Researcher: The target is the bacterial signal transduction protein TRAP: MITVNIYYSGNKGNARKFAEEMNRTGIVDRIKAQPGNTRYEYFIPVDDPETILLIDSWENQEAIDKHHASEMISEITELREKYDLRMKVERYVSDELGEHDAKFIRE

The starting minibinder is: RRVLTLEELEAILESRPSNVRVLRAEVYGRPEELDVRLSQVLEDEDGEVFEGEVDWEDILDEVGGDEEAARERARRLINAAASFI

The two are predicted to dock like this:
């Protein structure tokens, strides 16, 4: 599983407006319907209400690559530009279990 | 850790190679205010880590001091970087 943390920040209120428009326009629902998306949620840091954290998780790199090839990327980019946001990104992979260990994971 | 030139970073961001992934990035750009910063830490399929940092001055130098060309190039780089994530 691959998780990408995206920290959006900008002028007062813009990161929240971006996240609200992403939800309102249905882009979030479309992303969550893409094969291999396992999480797409927005959070507000307790000490920084002008930042929005997106937790964006996918089953594997192939799922991410297909998402990047979709027309949704242009839509997301336009909204990011509209709200003049800065992005800071951190990528993670599941570190407890490799491929040979994944068969032991239970819900 | 290998350091990328502006040209190498730009090529990666525009070609979107499937064998390269973003580990960390910072993408910020207000080209109209001459304020641009792109930072990328990338990994290839062999686990090799690459780093690229580009600011407004780097872009302006690359286009020979032409501010309009620098703004246009900066906009493309910012969009490519944001889309690669």
């Amino acid at each position: 599983m691959i998780t990408v943390n995206i920290y959006y920040s900008g002028n007062k209120g813009n990161a929240r407006k971006f996240a609200e428009e992403m939800n309102r326009t249905g882009i979030v629902d479309r992303i969550k319907a893409q094969p291999g998306n396992t999480r797409y949620e927005y959070f507000i840091p307790v000490d920084d209400p002008e930042t929005i954290l997106l937790i964006d998780s996918w089953e594997n790199q192939e799922a991410i690559d297909k998402h990047h090839a979709s027309e949704m990327i242009s839509e997301i980019t336009e909204l990011r530009e509209k709200y003049d946001l800065r992005m800071k990104v951190e990528r993670y992979v599941s570190d407890e279990l490799g491929e040979h260990d994944a068969k032991f994971i239970r819900e | 850790r290998r350091v990328l030139t502006l040209e190498e970073l730009e090529a990666i961001l525009e070609s979107r190679p499937s064998n390269v992934r973003v580990l960390r990035a910072e993408v910020y750009g207000r080209p109209e205010e001459l304020d641009v910063r792109l930072s990328q830490v990338l990994e290839d399929e062999d686990g090799e880590v690459f780093e690229g940092e580009v600011d407004w001055e780097d872009i302006l130098d690359e286009v020979g001091g032409d501010e309009e060309a620098a703004r246009e190039r900066a906009r493309r780089l910012i969009n490519a970087a944001a889309s690669f994530i």

Where do they meet?

Modeller: The binder's first strand pairs with the target's strand through backbone hydrogen bonds to Met87, Val89 and Arg91. Its third helix lies against the target helix bearing Thr77, Arg80 and Glu81. All structures and outcomes here are computed, and real binding may differ.

Researcher: Binder Arg21, in the first strand, rests against the like-charged target Arg91. Is binding worse or better with R21K?

Modeller: Neither, as predicted. Lysine keeps that contact, and binder Glu26 gains a salt bridge to target Arg86. One long, positive side chain seems to substitute for another. The parent, meaning the best design so far, stays.

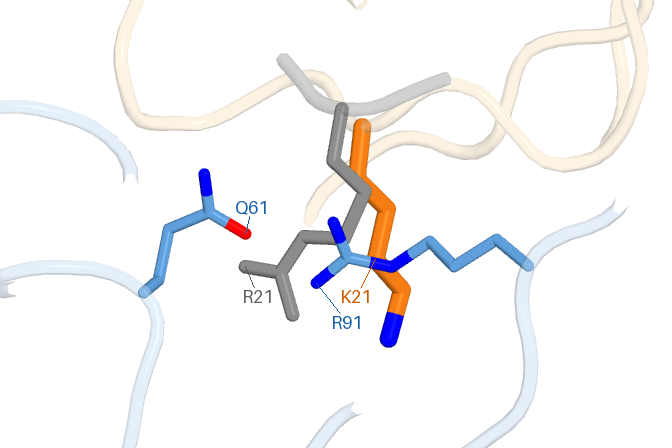
R21K beside target Gln61 and Arg91, with the old side chain gray, the new one orange and target residues blue. The close-ups each come from a single predicted structure, whose polar contacts are dashed; the discussion ignores those that don't recur across predictions.

Researcher: Binder Tyr28 lies against target Arg86, and Asn79, in the third helix, touches target Thr77 and hydrogen-bonds to Glu81. Explain what Y28W/N79D does.

Modeller: It leaves predicted binding about the same. Tryptophan still covers Arg86, Asp79 puts a negative charge near Glu81, and binder Val27 gains contact with target Met87. Gains and losses may cancel. Neither change is kept.

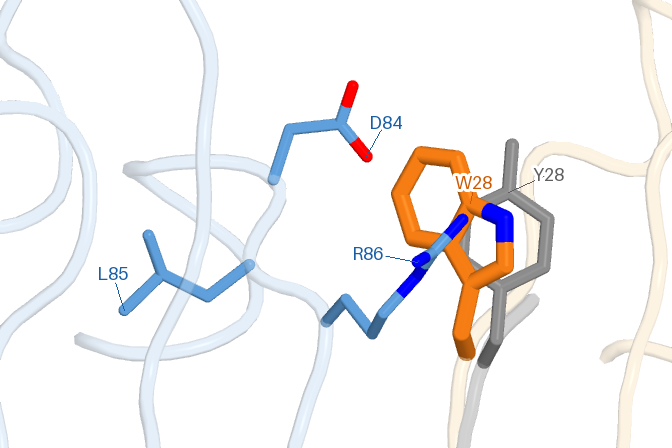
Y28W with target Asp84, Leu85 and Arg86.

Researcher: Binder Glu26, on the pairing strand, only grazes target Met87 and Lys88. Does E26D enhance affinity over the parent?

Modeller: Yes, predicted affinity is enhanced. Aspartate forms a salt bridge with target Arg86 and rests against Lys88, while binder Arg30 gains a hydrogen bond to target Asn11. The shorter side chain probably holds its charge better between those basic residues. This becomes the parent.

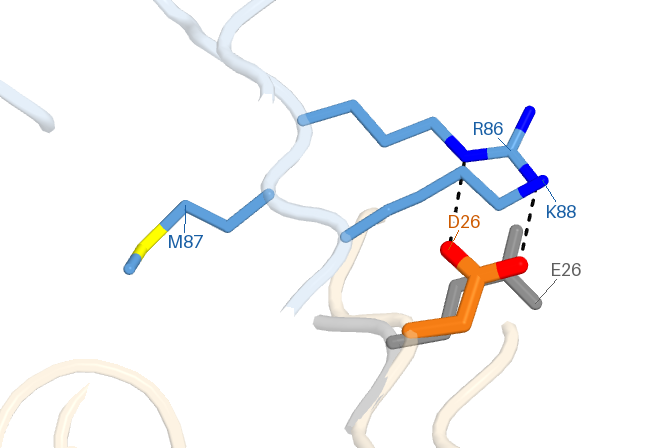
E26D with target Arg86, Met87 and Lys88.

Researcher: Binder Ala82, in the third helix, touches target Arg80. Is A82L bad news?

Modeller: Yes, predicted binding is far worse, with no reliable placement of the binder. The larger side chain may be hard to accommodate in this parent.

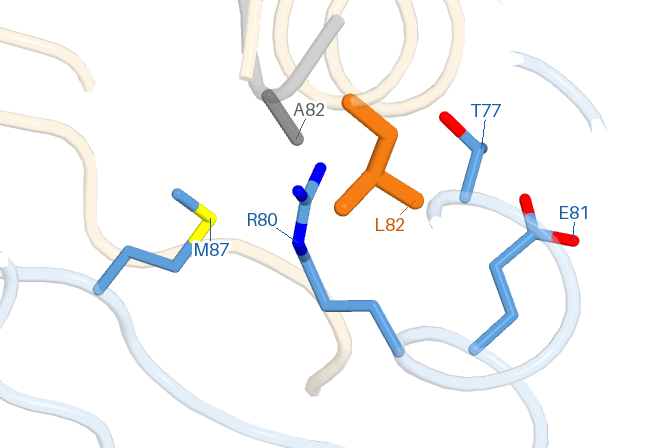
A82L overlaid on the parent's pose, with target Thr77, Arg80, Glu81 and Met87.

Researcher: Binder Val22, in the first strand, just brushes target Arg91. Worse or better with V22Q?

Modeller: Much worse in the prediction, which settles on no dependable complex. So slight a contact hardly explains that. Valine favors strands and may support the binder's own structure.

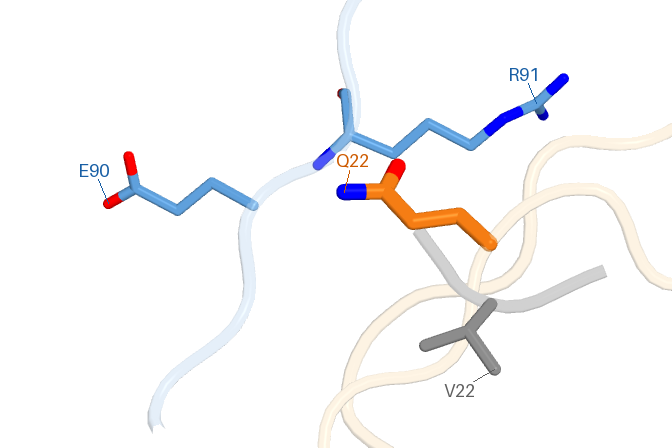
V22Q overlaid on the parent's pose, with target Glu90 and Arg91.

Researcher: Binder Asn79 touches and hydrogen-bonds to target Glu81, and Ala82 meets target Arg80. What does N79R/A82L do?

Modeller: It greatly enhances predicted binding. Arg79 makes a salt bridge with Glu81. Leu82 nestles against target Arg80, Glu81 and Met87, with a backbone hydrogen bond to Arg80. Binder Val27 and Ser83 also gain packing against target Met87 and Thr77, respectively.

Since A82L alone fares badly, the salt bridge may set the helix where leucine fits. N79R is not tested alone, so leucine's share is unknown. Both changes join E26D in the new parent.

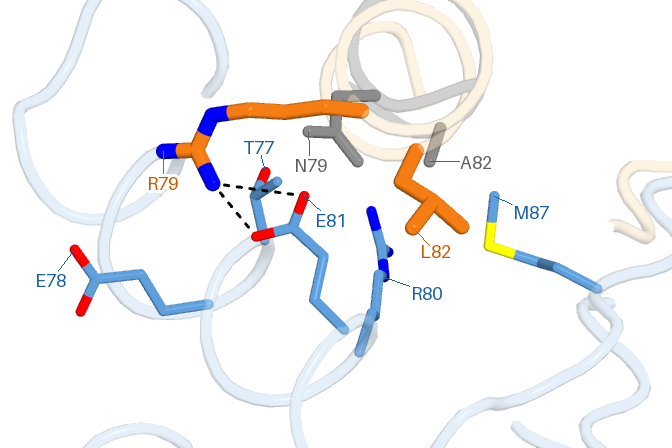
N79R/A82L with target Thr77, Glu78, Arg80, Glu81 and Met87.

Researcher: Binder Val22 now lightly touches target Val89 and Arg91. Does V22M enhance affinity?

Modeller: No, predicted affinity is sharply diminished, and the binding mode is uncertain. Methionine is nonpolar, yet fares like glutamine, which suggests that valine's compact, branched shape matters.

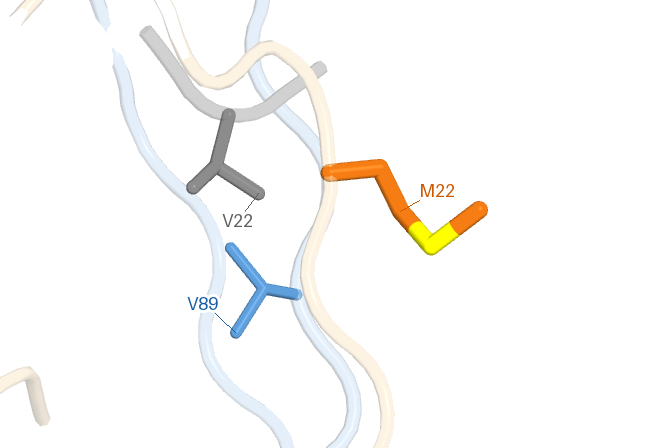
V22M overlaid on the parent's pose, with target Val89.

Researcher: Binder Glu57, in the second helix, has no lasting target contact. Is V22M/E57D, which also replaces that lightly touching valine, bad news?

Modeller: Yes, it is predicted to be far worse than the parent, again without a trustworthy arrangement. V22M does that alone, so E57D evidently offers no rescue.

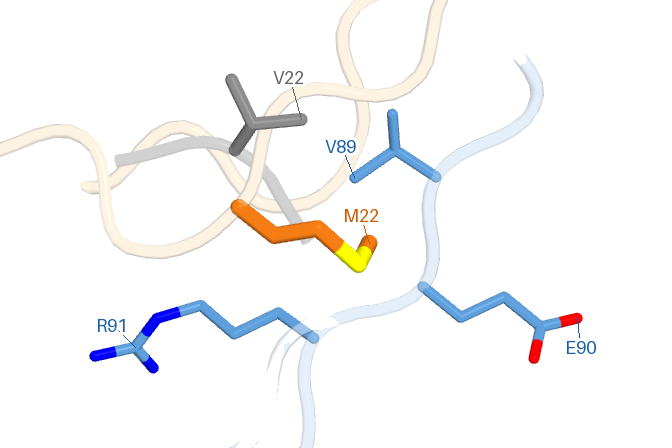
V22M from V22M/E57D, overlaid on the parent's pose, with target Val89, Glu90 and Arg91.

Researcher: Binder Ser83, in the third helix, sits against target Thr77. Replacing it along with Val22, is V22M/S83A worse or better?

Modeller: Far worse, by prediction, and the binder finds no clear position. With V22M present, this says little about Ser83.

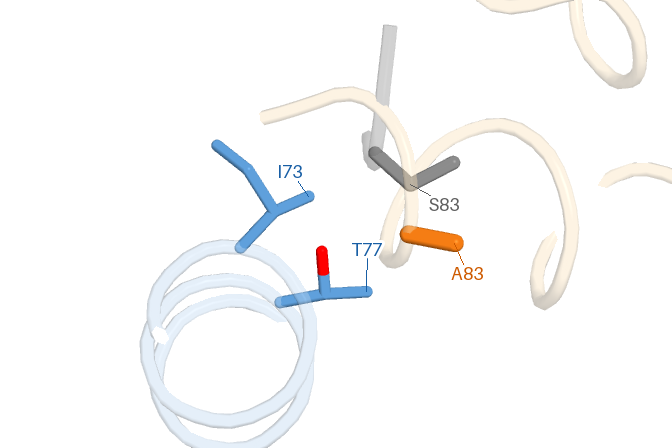
S83A from V22M/S83A, overlaid on the parent's pose, with target Ile73 and Thr77.

Researcher: Then explain what S83A alone does, at that same contact with target Thr77.

Modeller: It severely impairs predicted binding, leaving the complex unresolved. Alanine lacks serine's hydroxyl, which hydrogen-bonds to Thr77 in the starting design. The parent shows only packing there, so a polar role is an inference.

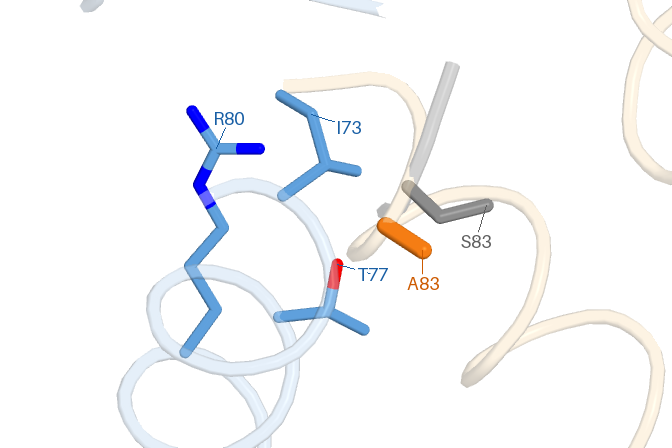
S83A overlaid on the parent's pose, with target Ile73, Thr77 and Arg80.

Researcher: Binder Leu23 pairs backbone to backbone with target Arg91, while Glu45, in a loop, makes no steady target contact. Does L23K/E45A enhance affinity?

Modeller: No, predicted affinity is comparable. Lys23 keeps the pairing and Ala45 remains uninvolved, though binder Val27 loses its packing against target Met87. A backbone bond can probably tolerate different side chains. The parent stays.

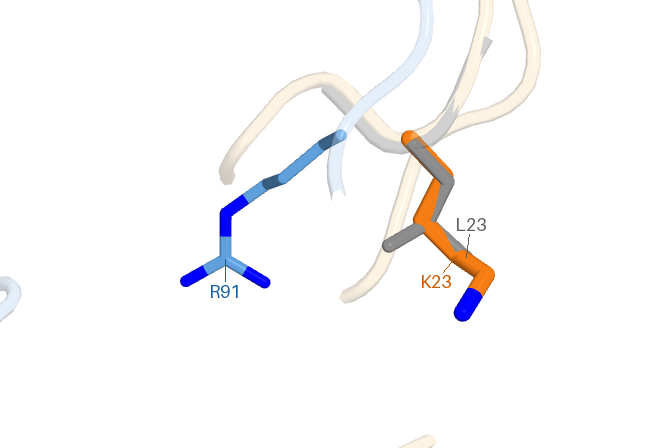
L23K with target Arg91.

Researcher: Binder Glu72, in the third helix, also lacks a steady target contact. Is E72A bad news?

Modeller: Yes, predicted binding falls steeply. Alanine makes no steady contact either, but the pose shifts. Binder Arg16 trades its hydrogen bond to the backbone of target His68 for a salt bridge with Asp65, and binder Arg21 leaves target Arg91. Binder Val22 meets target Tyr92, and binder Arg24 forms a salt bridge with target Glu90.

These new contacts evidently do not compensate. Glu72 may stabilize the binder itself, but the contacts do not show why the pose moves.

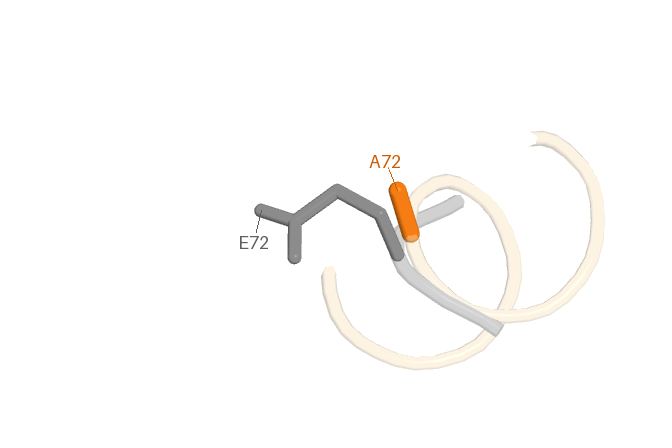
E72A with the parent laid onto the variant's pose, and no target residue near enough to draw.

Researcher: Binder Val27 touches target Met87 and pairs with its backbone. Worse or better with V27D?

Modeller: Neither; the prediction is about level. Aspartate loses the packing but keeps the backbone bond, and binder Arg37 comes near the like-charged target Arg86. The backbone bond seems to be what counts here. The change is not kept.

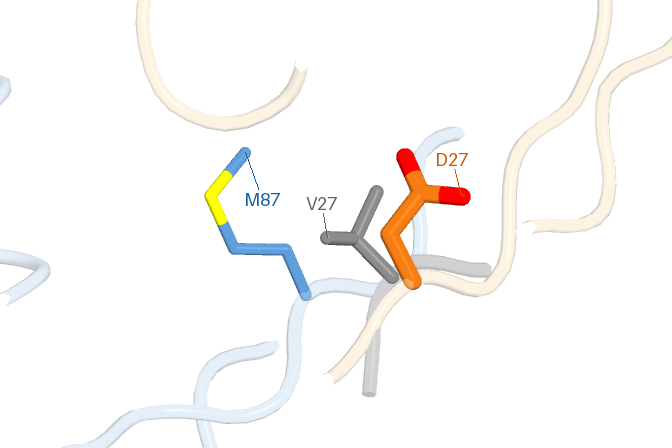
V27D with target Met87.

Researcher: Binder Arg21 still lies against target Arg91, positive beside positive. What does R21Q do?

Modeller: It strongly impairs predicted binding, and no convincing complex emerges. Removing a like charge might seem helpful, but lysine is tolerated in the starting design and glutamine is not tolerated here. Length or positive charge may matter, though the contacts leave the reason open.

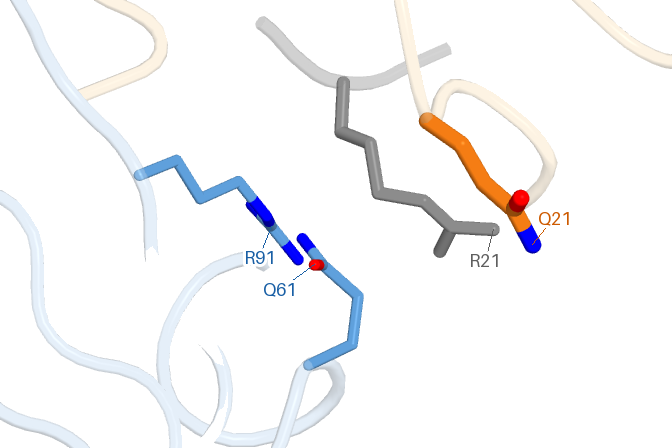
R21Q with target Gln61 and Arg91.

Researcher: Binder Arg16, in a loop, hydrogen-bonds to the backbone of target His68 and touches Ile73. Binder Asp26 bridges to target Arg86 and touches Lys88. Does R16A/D26Q enhance affinity?

Modeller: No, predicted affinity is greatly diminished, with no reliable pose. Alanine lacks arginine's reach, and glutamine cannot form a salt bridge. Either loss, or both, could be responsible.

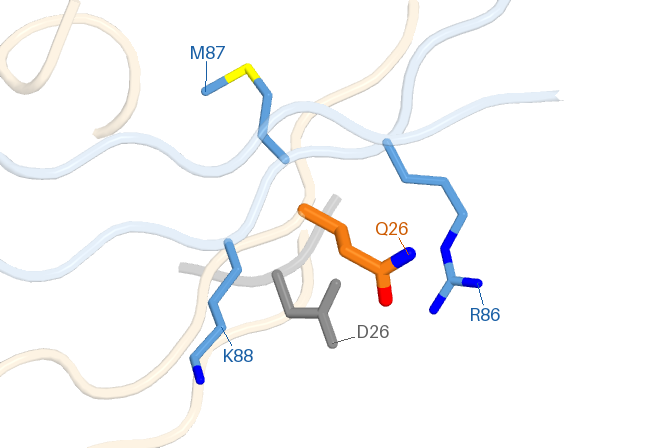
D26Q from R16A/D26Q, with target Arg86, Met87 and Lys88.

Researcher: Binder Ala25 touches target Val89 and pairs with its backbone. Is R16G/A25S, which also replaces the arginine reaching target His68 and Ile73, bad news?

Modeller: Yes, predicted binding is far worse, and the binder's placement is uncertain. Glycine removes the side chain and may loosen the loop, while serine brings a hydroxyl near nonpolar Val89. Both variants lacking Arg16 fare badly, but neither isolates it.

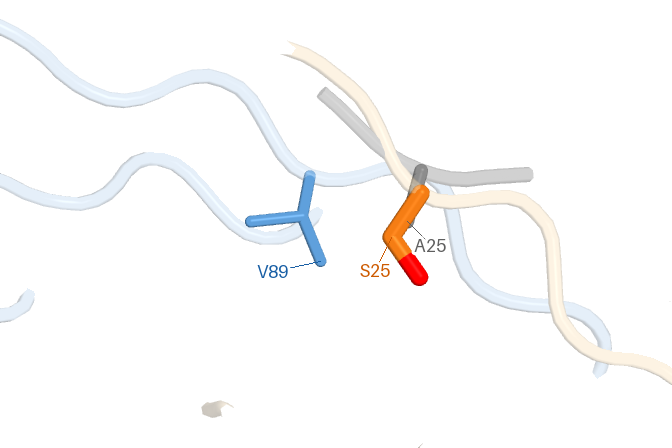
A25S from R16G/A25S, with target Val89.

Researcher: Which design is best overall?

Modeller: E26D/N79R/A82L, with a confidently modelled interface and far better predicted binding than the start: RRVLTLEELEAILESRPSNVRVLRADVYGRPEELDVRLSQVLEDEDGEVFEGEVDWEDILDEVGGDEEAARERARRLIRAALSFI

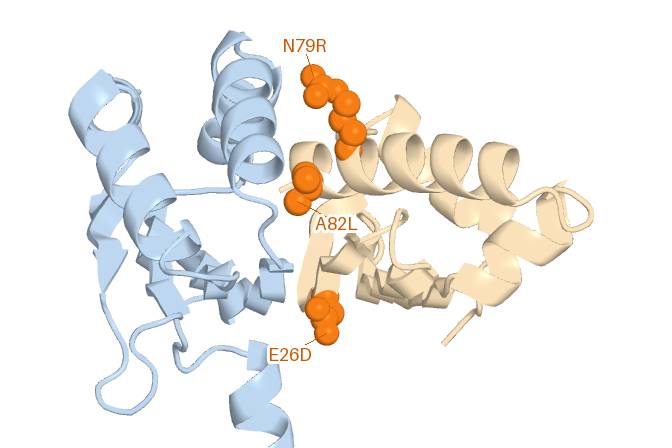
The final complex, with the target pale blue, the binder pale orange and side chains that differ from the start as orange spheres.

Researcher: What does this target want from a binder?

Modeller: The predictions favor a strand pairing through binder positions 23, 25 and 27 with target Arg91, Val89 and Met87, with some side-chain freedom at 23 and 27. They favor aspartate at 26 beside target Arg86 and Lys88, a long basic residue at 21, and valine at 22.

On the helix, they favor Arg79 facing target Glu81 together with Leu82 reaching target Met87, and serine at 83 against target Thr77. The best design also keeps Arg16 by target His68, Ala25 against target Val89, Arg30 bridging to target Asp84, and nonpolar Ile85 against target Ile6, Met87 and Val89, though none is tested alone.

They disfavor Leu82 without Arg79, glutamine at 21, long unbranched residues at 22, and alanine at 83 or 72, even though position 72 makes no steady contact with the target.